The target is thiamine pyrophosphate enzyme N-terminal TPP-binding domain-containing protein.

Target sequence: MLPESSLAAGPGTEVAETLLKAFVSRGHSHFTGVPCSLLKGFFRLLEDPECPAAYIPAPREDSALGVASGLAVAGARPVVLMQNSGLGYSLNVLTSFNLIYDVHLPIVVSWRGHDGKDAVEHDVIGRELTRLLDVFGLPWTVLDNEHPEDSVEAFLKQYDAGRNTAVLIVREGI

Starting minibinder sequence: GEEERREREEAAREAREVFDELLRLADEIGDAEDREQVRDMADLMAEVVVAFEPETARPAMEGLEKLIKLQIEARR

Co-folded model of the target and the binder:
Amino acid sequence: MLPESSLAAGPGTEVAETLLKAFVSRGHSHFTGVPCSLLKGFFRLLEDPECPAAYIPAPREDSALGVASGLAVAGARPVVLMQNSGLGYSLNVLTSFNLIYDVHLPIVVSWRGHDGKDAVEHDVIGRELTRLLDVFGLPWTVLDNEHPEDSVEAFLKQYDAGRNTAVLIVREGI
Amino acid sequence: GEEERREREEAAREAREVFDELLRLADEIGDAEDREQVRDMADLMAEVVVAFEPETARPAMEGLEKLIKLQIEARR
Repeated sequence: MLPESSLAAGPGTEVAETLLKAFVSRGHSHFTGVPCSLLKGFFRLLEDPECPAAYIPAPREDSALGVASGLAVAGARPVVLMQNSGLGYSLNVLTSFNLIYDVHLPIVVSWRGHDGKDAVEHDVIGRELTRLLDVFGLPWTVLDNEHPEDSVEAFLKQYDAGRNTAVLIVREGI
Repeated sequence: GEEERREREEAAREAREVFDELLRLADEIGDAEDREQVRDMADLMAEVVVAFEPETARPAMEGLEKLIKLQIEARR
């Protein structure tokens, strides 16, 4: 008997499930952030009552960084979720707090505008995303939707081994 | 309901007391730039308290409080 969810599954559902499983298996049990369209399927998983992780919606990306920073210092392993334009709201917290006091967080960032086929307001941040991250020394990994387990594992190894906030970039909807 | 609202009000009161104490302790920092950075961290804690449900805010507040106190001690 086919499960009913398989008939309603959209593109990236399996990728989102792989990502969530990888985070949870490494003890990342708290997710906070601001919903965005490229991460829609992932947020649906987090909002499911059966989800093994806690989802904490935030009113803005800097607030999400604040709650995640406090949780990290308290001994939890949170994950922050945002659209690439949310990094603008986030830079003050990242540069005046997280990077100074070594409160490092894994951040999942959706990459709007990376190929120029998005709304025009995403053109600049889409083109410059990885350069922005490089300027502030934030290591990043692009999620490979065709081989998500490999790219997620590489990201988590980099985060666990590093002494820096690390960014997982989602280019294709999940 | 009524108990959920009461819990939010109690958590906010507790957090304000902690926040106010941390700001007073930050005034013991002599260097003005260091003092401002510590005050910025305390403001981040206040944002968390206001923005999130008590279930989330309390553990985050505890972590931020611990960090801020360590930074105050390091800067005295």

Every structure and binding effect described here is predicted by computation rather than measured.

Is serine in place of the binder's Met41, which rests against the target's Phe97 and Tyr101, harmful or helpful? Harmful, the prediction suggests, so the starting design stays. No reliable bound arrangement emerges. Serine is probably too short and polar to replace methionine against two aromatic rings.

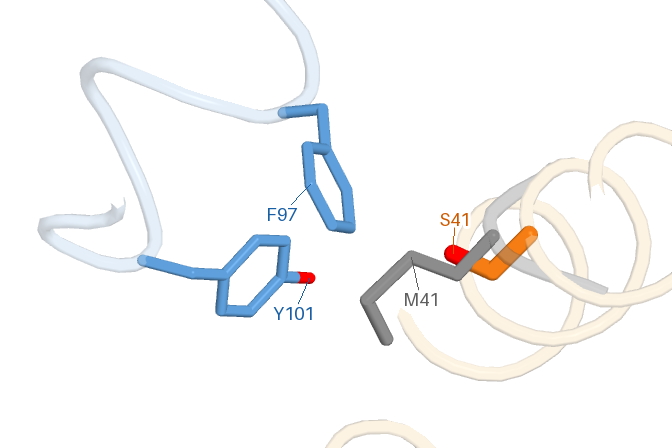
Serine in place of Met41, overlaid on the earlier pose near target Phe97 and Tyr101, with the old side chain gray, the new one orange and target residues blue. In every panel, a dashed line is a polar contact in that particular model; only those that persist from model to model count as bonds in the text.

Are valine in place of Glu47, methionine in place of Phe52 and valine in place of Pro59 likely to make the binder stickier? Of the three, only Phe52 makes substantial contact, with target Ile56, Ala58, Pro59, Ser63 and Val67. No, it is predicted to be less sticky. The variant cannot be placed with confidence, and no single mutation can be blamed.

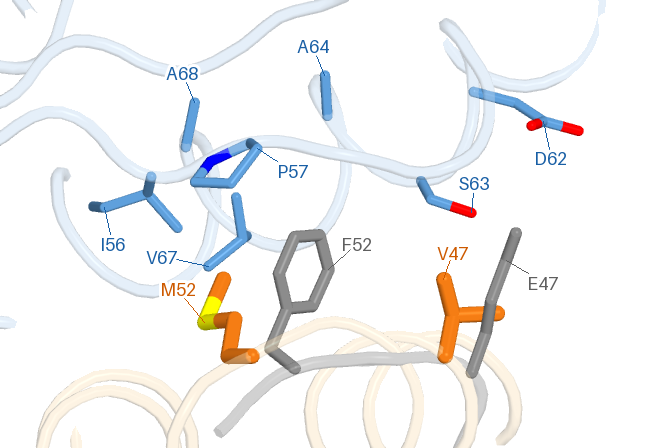
Methionine in place of Phe52 and valine in place of Glu47, overlaid on the earlier pose near target Ile56, Ser63 and Val67.

True or false: isoleucine in place of Phe52, on that same target patch, weakens the binder? True, predicted binding is weaker, with no dependable pose. In this setting, a branched side chain may be unable to reproduce the flat ring's contacts.

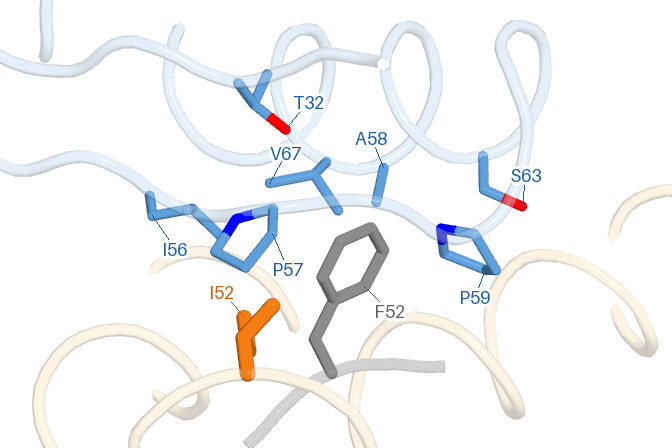
Isoleucine in place of Phe52, near target Ile56, Pro59 and Val67.

Are leucine in place of Ala51, glutamine in place of Ala60 and valine in place of Gln71 harmful or helpful? Ala51 grazes target Pro59, Ala60 sits against target Val67, Gly70 and Leu71, and Gln71 meets target Tyr101. Harmful, by prediction, and the binder's placement is uncertain. Glutamine may crowd a snug nonpolar site, though this round cannot separate the three.

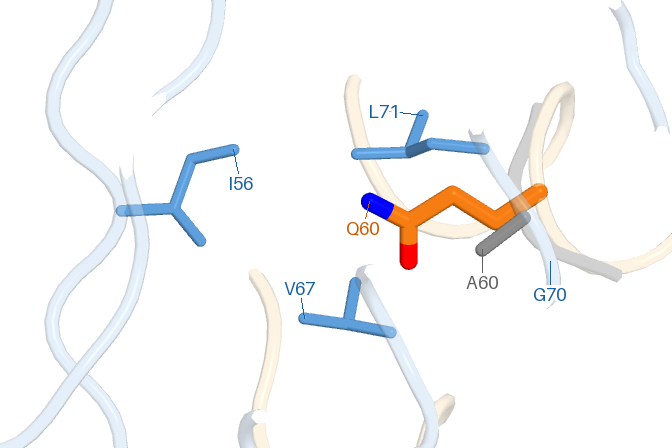
Glutamine in place of Ala60, overlaid on the earlier pose near target Val67, Gly70 and Leu71.

Is the binder likely to be stickier with isoleucine in place of Thr56, which leans on target Ile56, and serine in place of Gly63, which skims target Gly70, Val73 and Ala74? No, it is expected to be less sticky. No clear pose results; perhaps position 63 has little room for a side chain so near the target helix.

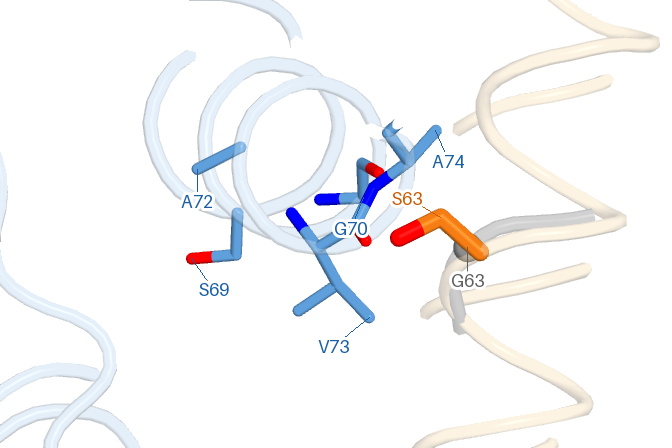
Serine in place of Gly63, overlaid on the earlier pose near target Gly70, Val73 and Ala74.

True or false: phenylalanine in place of Met41, glutamine in place of Leu44 and lysine in place of Phe52 weaken the binder? Met41 meets target Phe97 and Tyr101, Leu44 meets target Val93, and Phe52 covers the patch around target Ile56. True, modelled binding weakens, and the start remains the best design so far. The pose is unresolved, but polar and charged groups plausibly suit these largely nonpolar surfaces poorly.

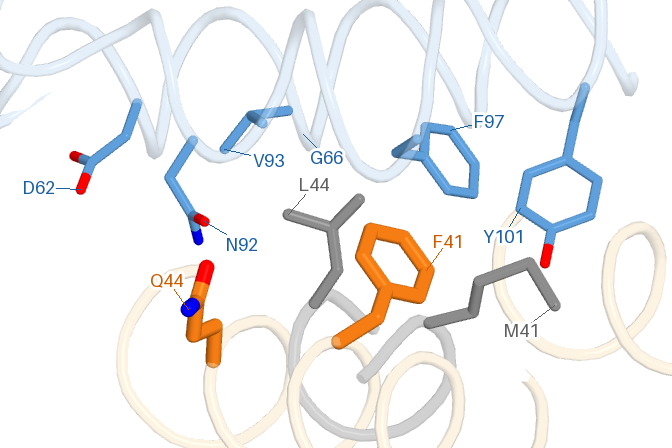
Phenylalanine in place of Met41 and glutamine in place of Leu44, overlaid on the earlier pose near target Val93, Phe97 and Tyr101.

Are glycine in place of Leu44, alanine in place of Phe52 and leucine in place of Pro59 harmful or helpful? Leu44 and Phe52 have the contacts just described, while the binder's Pro59 brushes target Gly70, Leu71 and Ala74. Very helpful, the prediction says, and all three are carried forward.

The binder shifts position. Its Gly44 backbone hydrogen-bonds to target Ser63, Leu59 settles against target Leu71 and Ala74, and Ala52 only just reaches target Ile56. The binder's Met45 and Val49 now meet target Val67, and Val48 meets target Ala58, although Ala60 leaves target Gly70. Removing two bulky side chains may let the binder's second helix lie closer, but the credit belongs to the set.

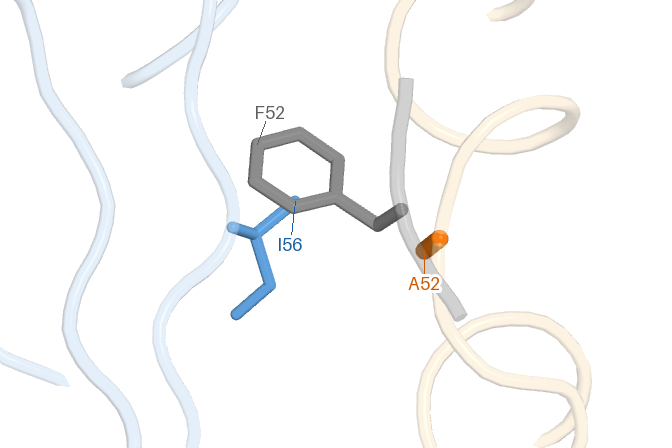
Alanine in place of Phe52 near target Ile56, with the old binder overlaid on the new pose.

Are isoleucine in place of Met45, lysine in place of Glu47 and leucine in place of Ile68 likely to make the binder stickier? Met45 lies across target Gly66, Val67 and Phe97, while Glu47 grazes target Pro59 and Ile68 grazes target Phe97. No, it is predicted to be far less sticky, and no trustworthy pose appears. Losing methionine's long, flexible reach is a plausible cause, though it is not tested alone.

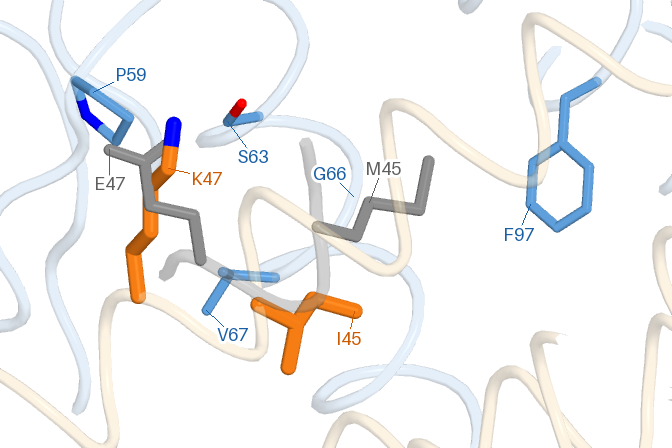
Isoleucine in place of Met45 and lysine in place of Glu47, near target Pro59, Gly66, Val67 and Phe97.

True or false: the binder weakens with threonine in place of Ala52, at the edge of target Ile56, and phenylalanine in place of Leu59, which rests on target Leu71 and Ala74? False, predicted binding strengthens, and both mutations are kept. Thr52 sits more fully against target Ile56, and the binder's Gln37 gains contact with target Asn92. Phe59 only skims target Gly70, Leu71 and Ala74, so its contacts offer no clear explanation.

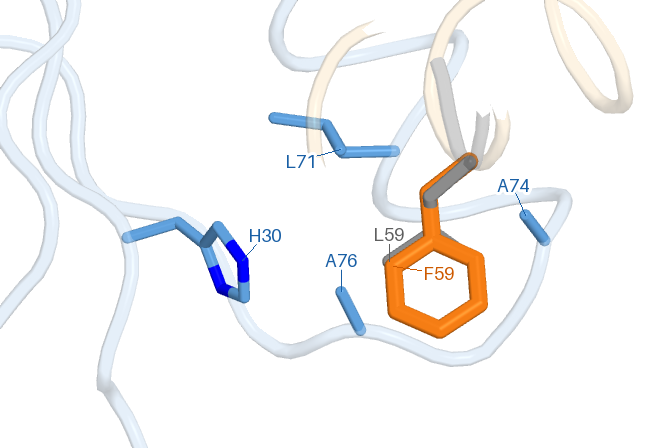
Phenylalanine in place of Leu59, near target His30, Leu71, Ala74 and Ala76.

Are methionine in place of Gly63, aspartate in place of Leu64 and methionine in place of Gln71 harmful or helpful? Gly63 lies beside the target helix, and Leu64 presses on target Val67 and Gly70. Gln71 touches target Phe97 and hydrogen-bonds to the target's Tyr101 and Ser96 backbone. Very harmful, as modelled, with no settled pose. Crowding, a buried charge and lost hydrogen bonds could each contribute.

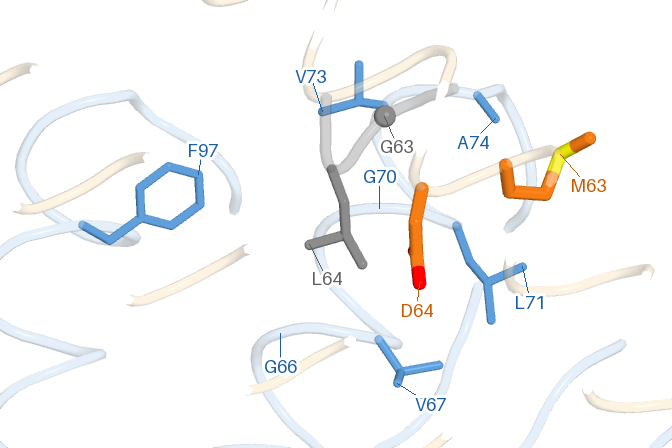
Aspartate in place of Leu64 and methionine in place of Gly63, near target Val67, Gly70 and Val73.

Is leucine in place of Phe59, which lightly touches target Gly70, Leu71 and Ala74, likely to make the binder stickier? No, it is computed to be much less sticky, so phenylalanine stays. Leu59 meets target Leu71 and the binder's Val48 gains target Pro59, but Gly44 loses its hydrogen bond to target Ser63, Gln37 leaves target Asn92, and Met41 leaves target Phe97. This lone reversal suggests that the ring matters when Thr52 is present, perhaps by seating the whole binder.

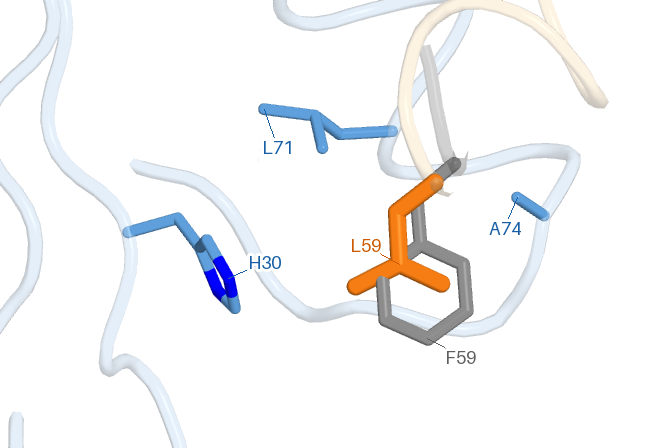
Leucine in place of Phe59, near target His30, Leu71 and Ala74.

True or false: glycine in place of Glu47, isoleucine in place of Val49 and threonine in place of Ala60 weaken the binder? Glu47 has no lasting target partner, Val49 brushes target Val67, and Ala60 rests on target Leu71. True, it is predicted to become far weaker, and its placement is unreliable. Glycine might loosen the helix, or the two larger side chains might not fit.

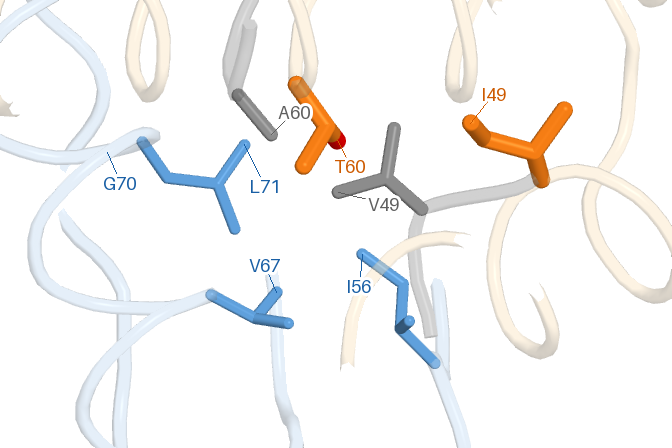
Threonine in place of Ala60 and isoleucine in place of Val49, near target Ile56, Val67 and Leu71.

Are tryptophan in place of Met41 and phenylalanine in place of Gln71 harmful or helpful? Met41 now lies against target Val93 and Phe97, and Gln71 hydrogen-bonds to target Ser96 and Tyr101. Strongly harmful, the prediction indicates.

The binder moves, with Trp41 touching target Gly66 and Val93 and hydrogen-bonding to the backbone of target Asp62. Phe71 meets target Phe97 but cannot make glutamine's hydrogen bonds. Despite new contacts with target His30 and Pro59, the bond from Gly44 to target Ser63 disappears, and the binder's Asp40 approaches the similarly negative target Asp62. The added bulk may force a poorer fit.

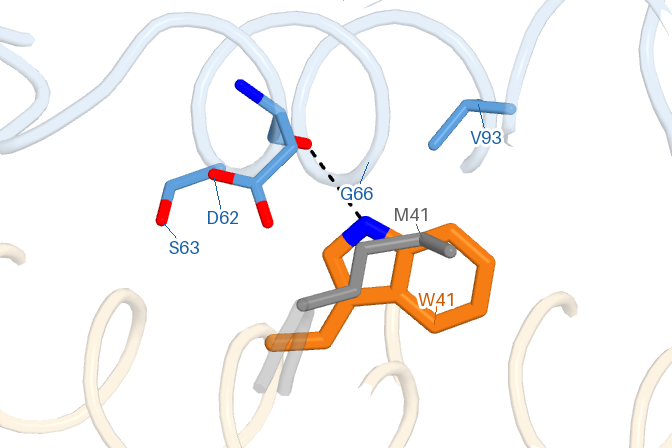
Tryptophan in place of Met41 near target Asp62, Gly66 and Val93, with the old binder overlaid on the new pose.

Is phenylalanine in place of Ile68, which scarcely reaches target Phe97, likely to make the binder stickier? Yes, it is predicted to be stickier, and this becomes the best design so far. Phe68 lies against target Phe97, which the binder's Met41 gives up. The binder's Lys66 also gains target Val73, and Gln71 nestles against target Tyr101. The larger side chain probably closes a gap, pairing one aromatic ring with another.

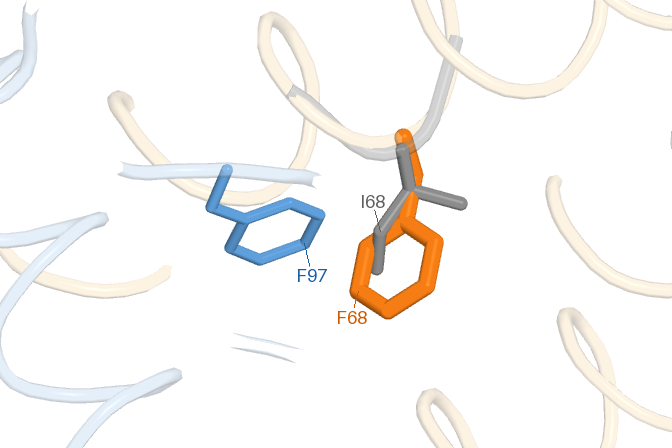
Phenylalanine in place of Ile68, beside target Phe97.

True or false: asparagine in place of Met41, which now only grazes target Asn92 and Val93, weakens the binder? True, modelled binding becomes much weaker, with no convincing pose. Such light contacts do not explain so large a loss. As with serine earlier, a short polar side chain may suit this mostly nonpolar neighborhood poorly.

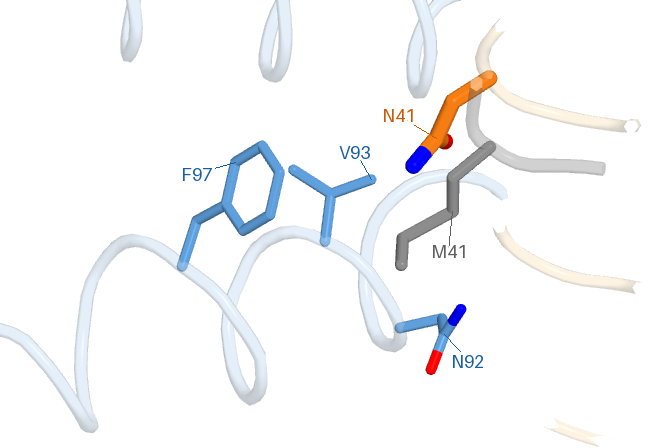
Asparagine in place of Met41, overlaid on the earlier pose near target Asn92, Val93 and Phe97.

Are serine in place of Gly63, alanine in place of Leu64 and isoleucine in place of Leu67 harmful or helpful? Gly63 skims the target helix, Leu64 covers target Val67 and Gly70, and Leu67 spans target Ser69, Val73, Phe97 and Tyr101. Very harmful, by prediction, and the bound arrangement is unclear. Reshaping this face of the binder's third helix probably spoils a close fit, though each mutation's share is unknown.

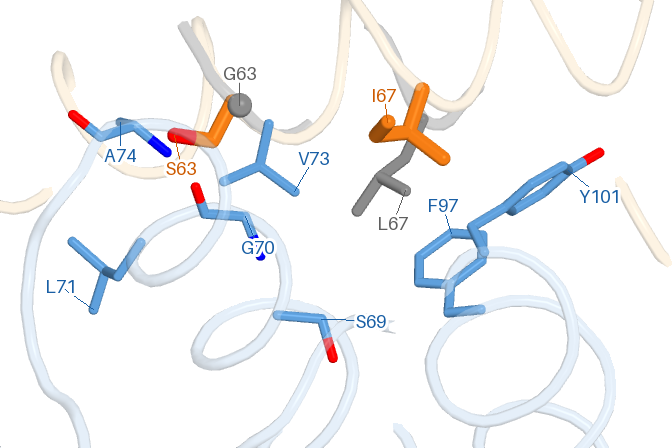
Isoleucine in place of Leu67 and serine in place of Gly63, overlaid on the earlier pose near target Gly70, Val73, Phe97 and Tyr101.

Is the binder likely to be stickier with isoleucine in place of Ala60, which touches target Leu71, and glycine in place of Leu70, which touches target Tyr101? No, it is expected to be far less sticky, and neither mutation is kept. Ile60 reaches target Val67 and Leu71, while Gly70 holds no lasting contact. The binder shifts, its Gln37 trading target Asn92 for Asp62, Tyr89 and Val93, and its Gly44 losing the bond to target Ser63. Extra bulk at 60, the missing leucine at 70, or both may be responsible.

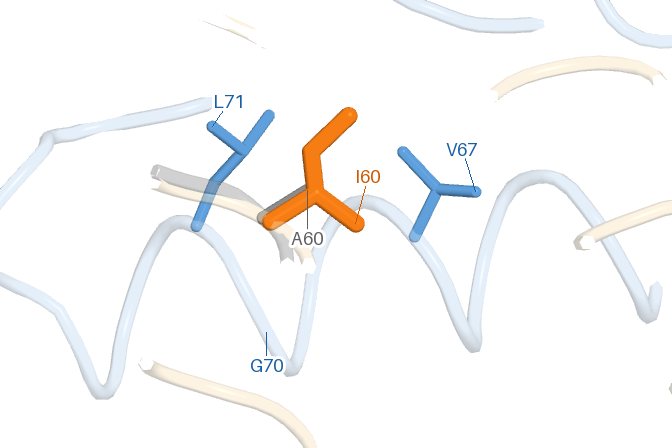
Isoleucine in place of Ala60, near target Val67, Gly70 and Leu71.

Which design is best overall? It is the one with glycine in place of Leu44, threonine in place of Phe52, and phenylalanine in place of both Pro59 and Ile68. It is predicted to bind far better than the start, with a confidently modelled interface.

Its sequence: GEEERREREEAAREAREVFDELLRLADEIGDAEDREQVRDMADGMAEVVVATEPETARFAMEGLEKLFKLQIEARR

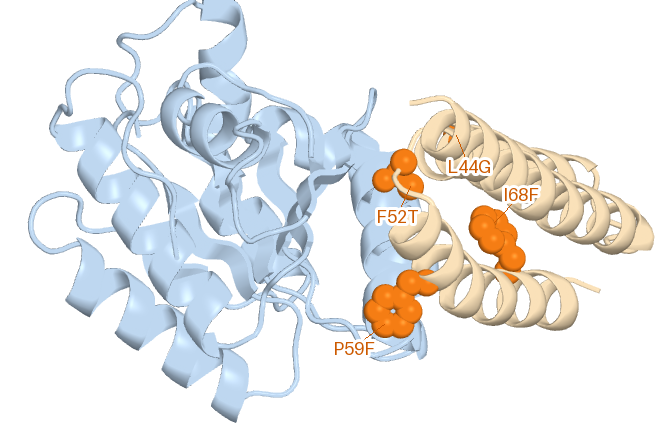
The final complex, with the target pale blue, the binder pale orange and side chains that differ from the start as orange spheres.

What does this target want from a binder? The predictions favor two helices lying close against a largely nonpolar surface. On one, they favor Gly44 with its backbone bonded to target Ser63, flexible Met45 across target Gly66, Val67, Val93 and Phe97, and compact Val48 on target Ala58 and Val67. On the other, they favor aromatic rings at 59, against target Leu71, Ala74 and Ala76, and at 68, against target Phe97, with leucines at 64, 67 and 70. The binder's Thr52 and Thr56 cover target Ile56, while glutamines at 37 and 71 hydrogen-bond to the target's Asn92 and Ser96 backbone, respectively.

Single mutations support the binder's Phe59, Phe68 and Met41; the other preferences rest on contacts and combined changes. The predictions disfavor short polar residues at binder position 41 and, less certainly, larger side chains at 60 and 63, a charge at 64, and the loss of hydrogen bonding at 71.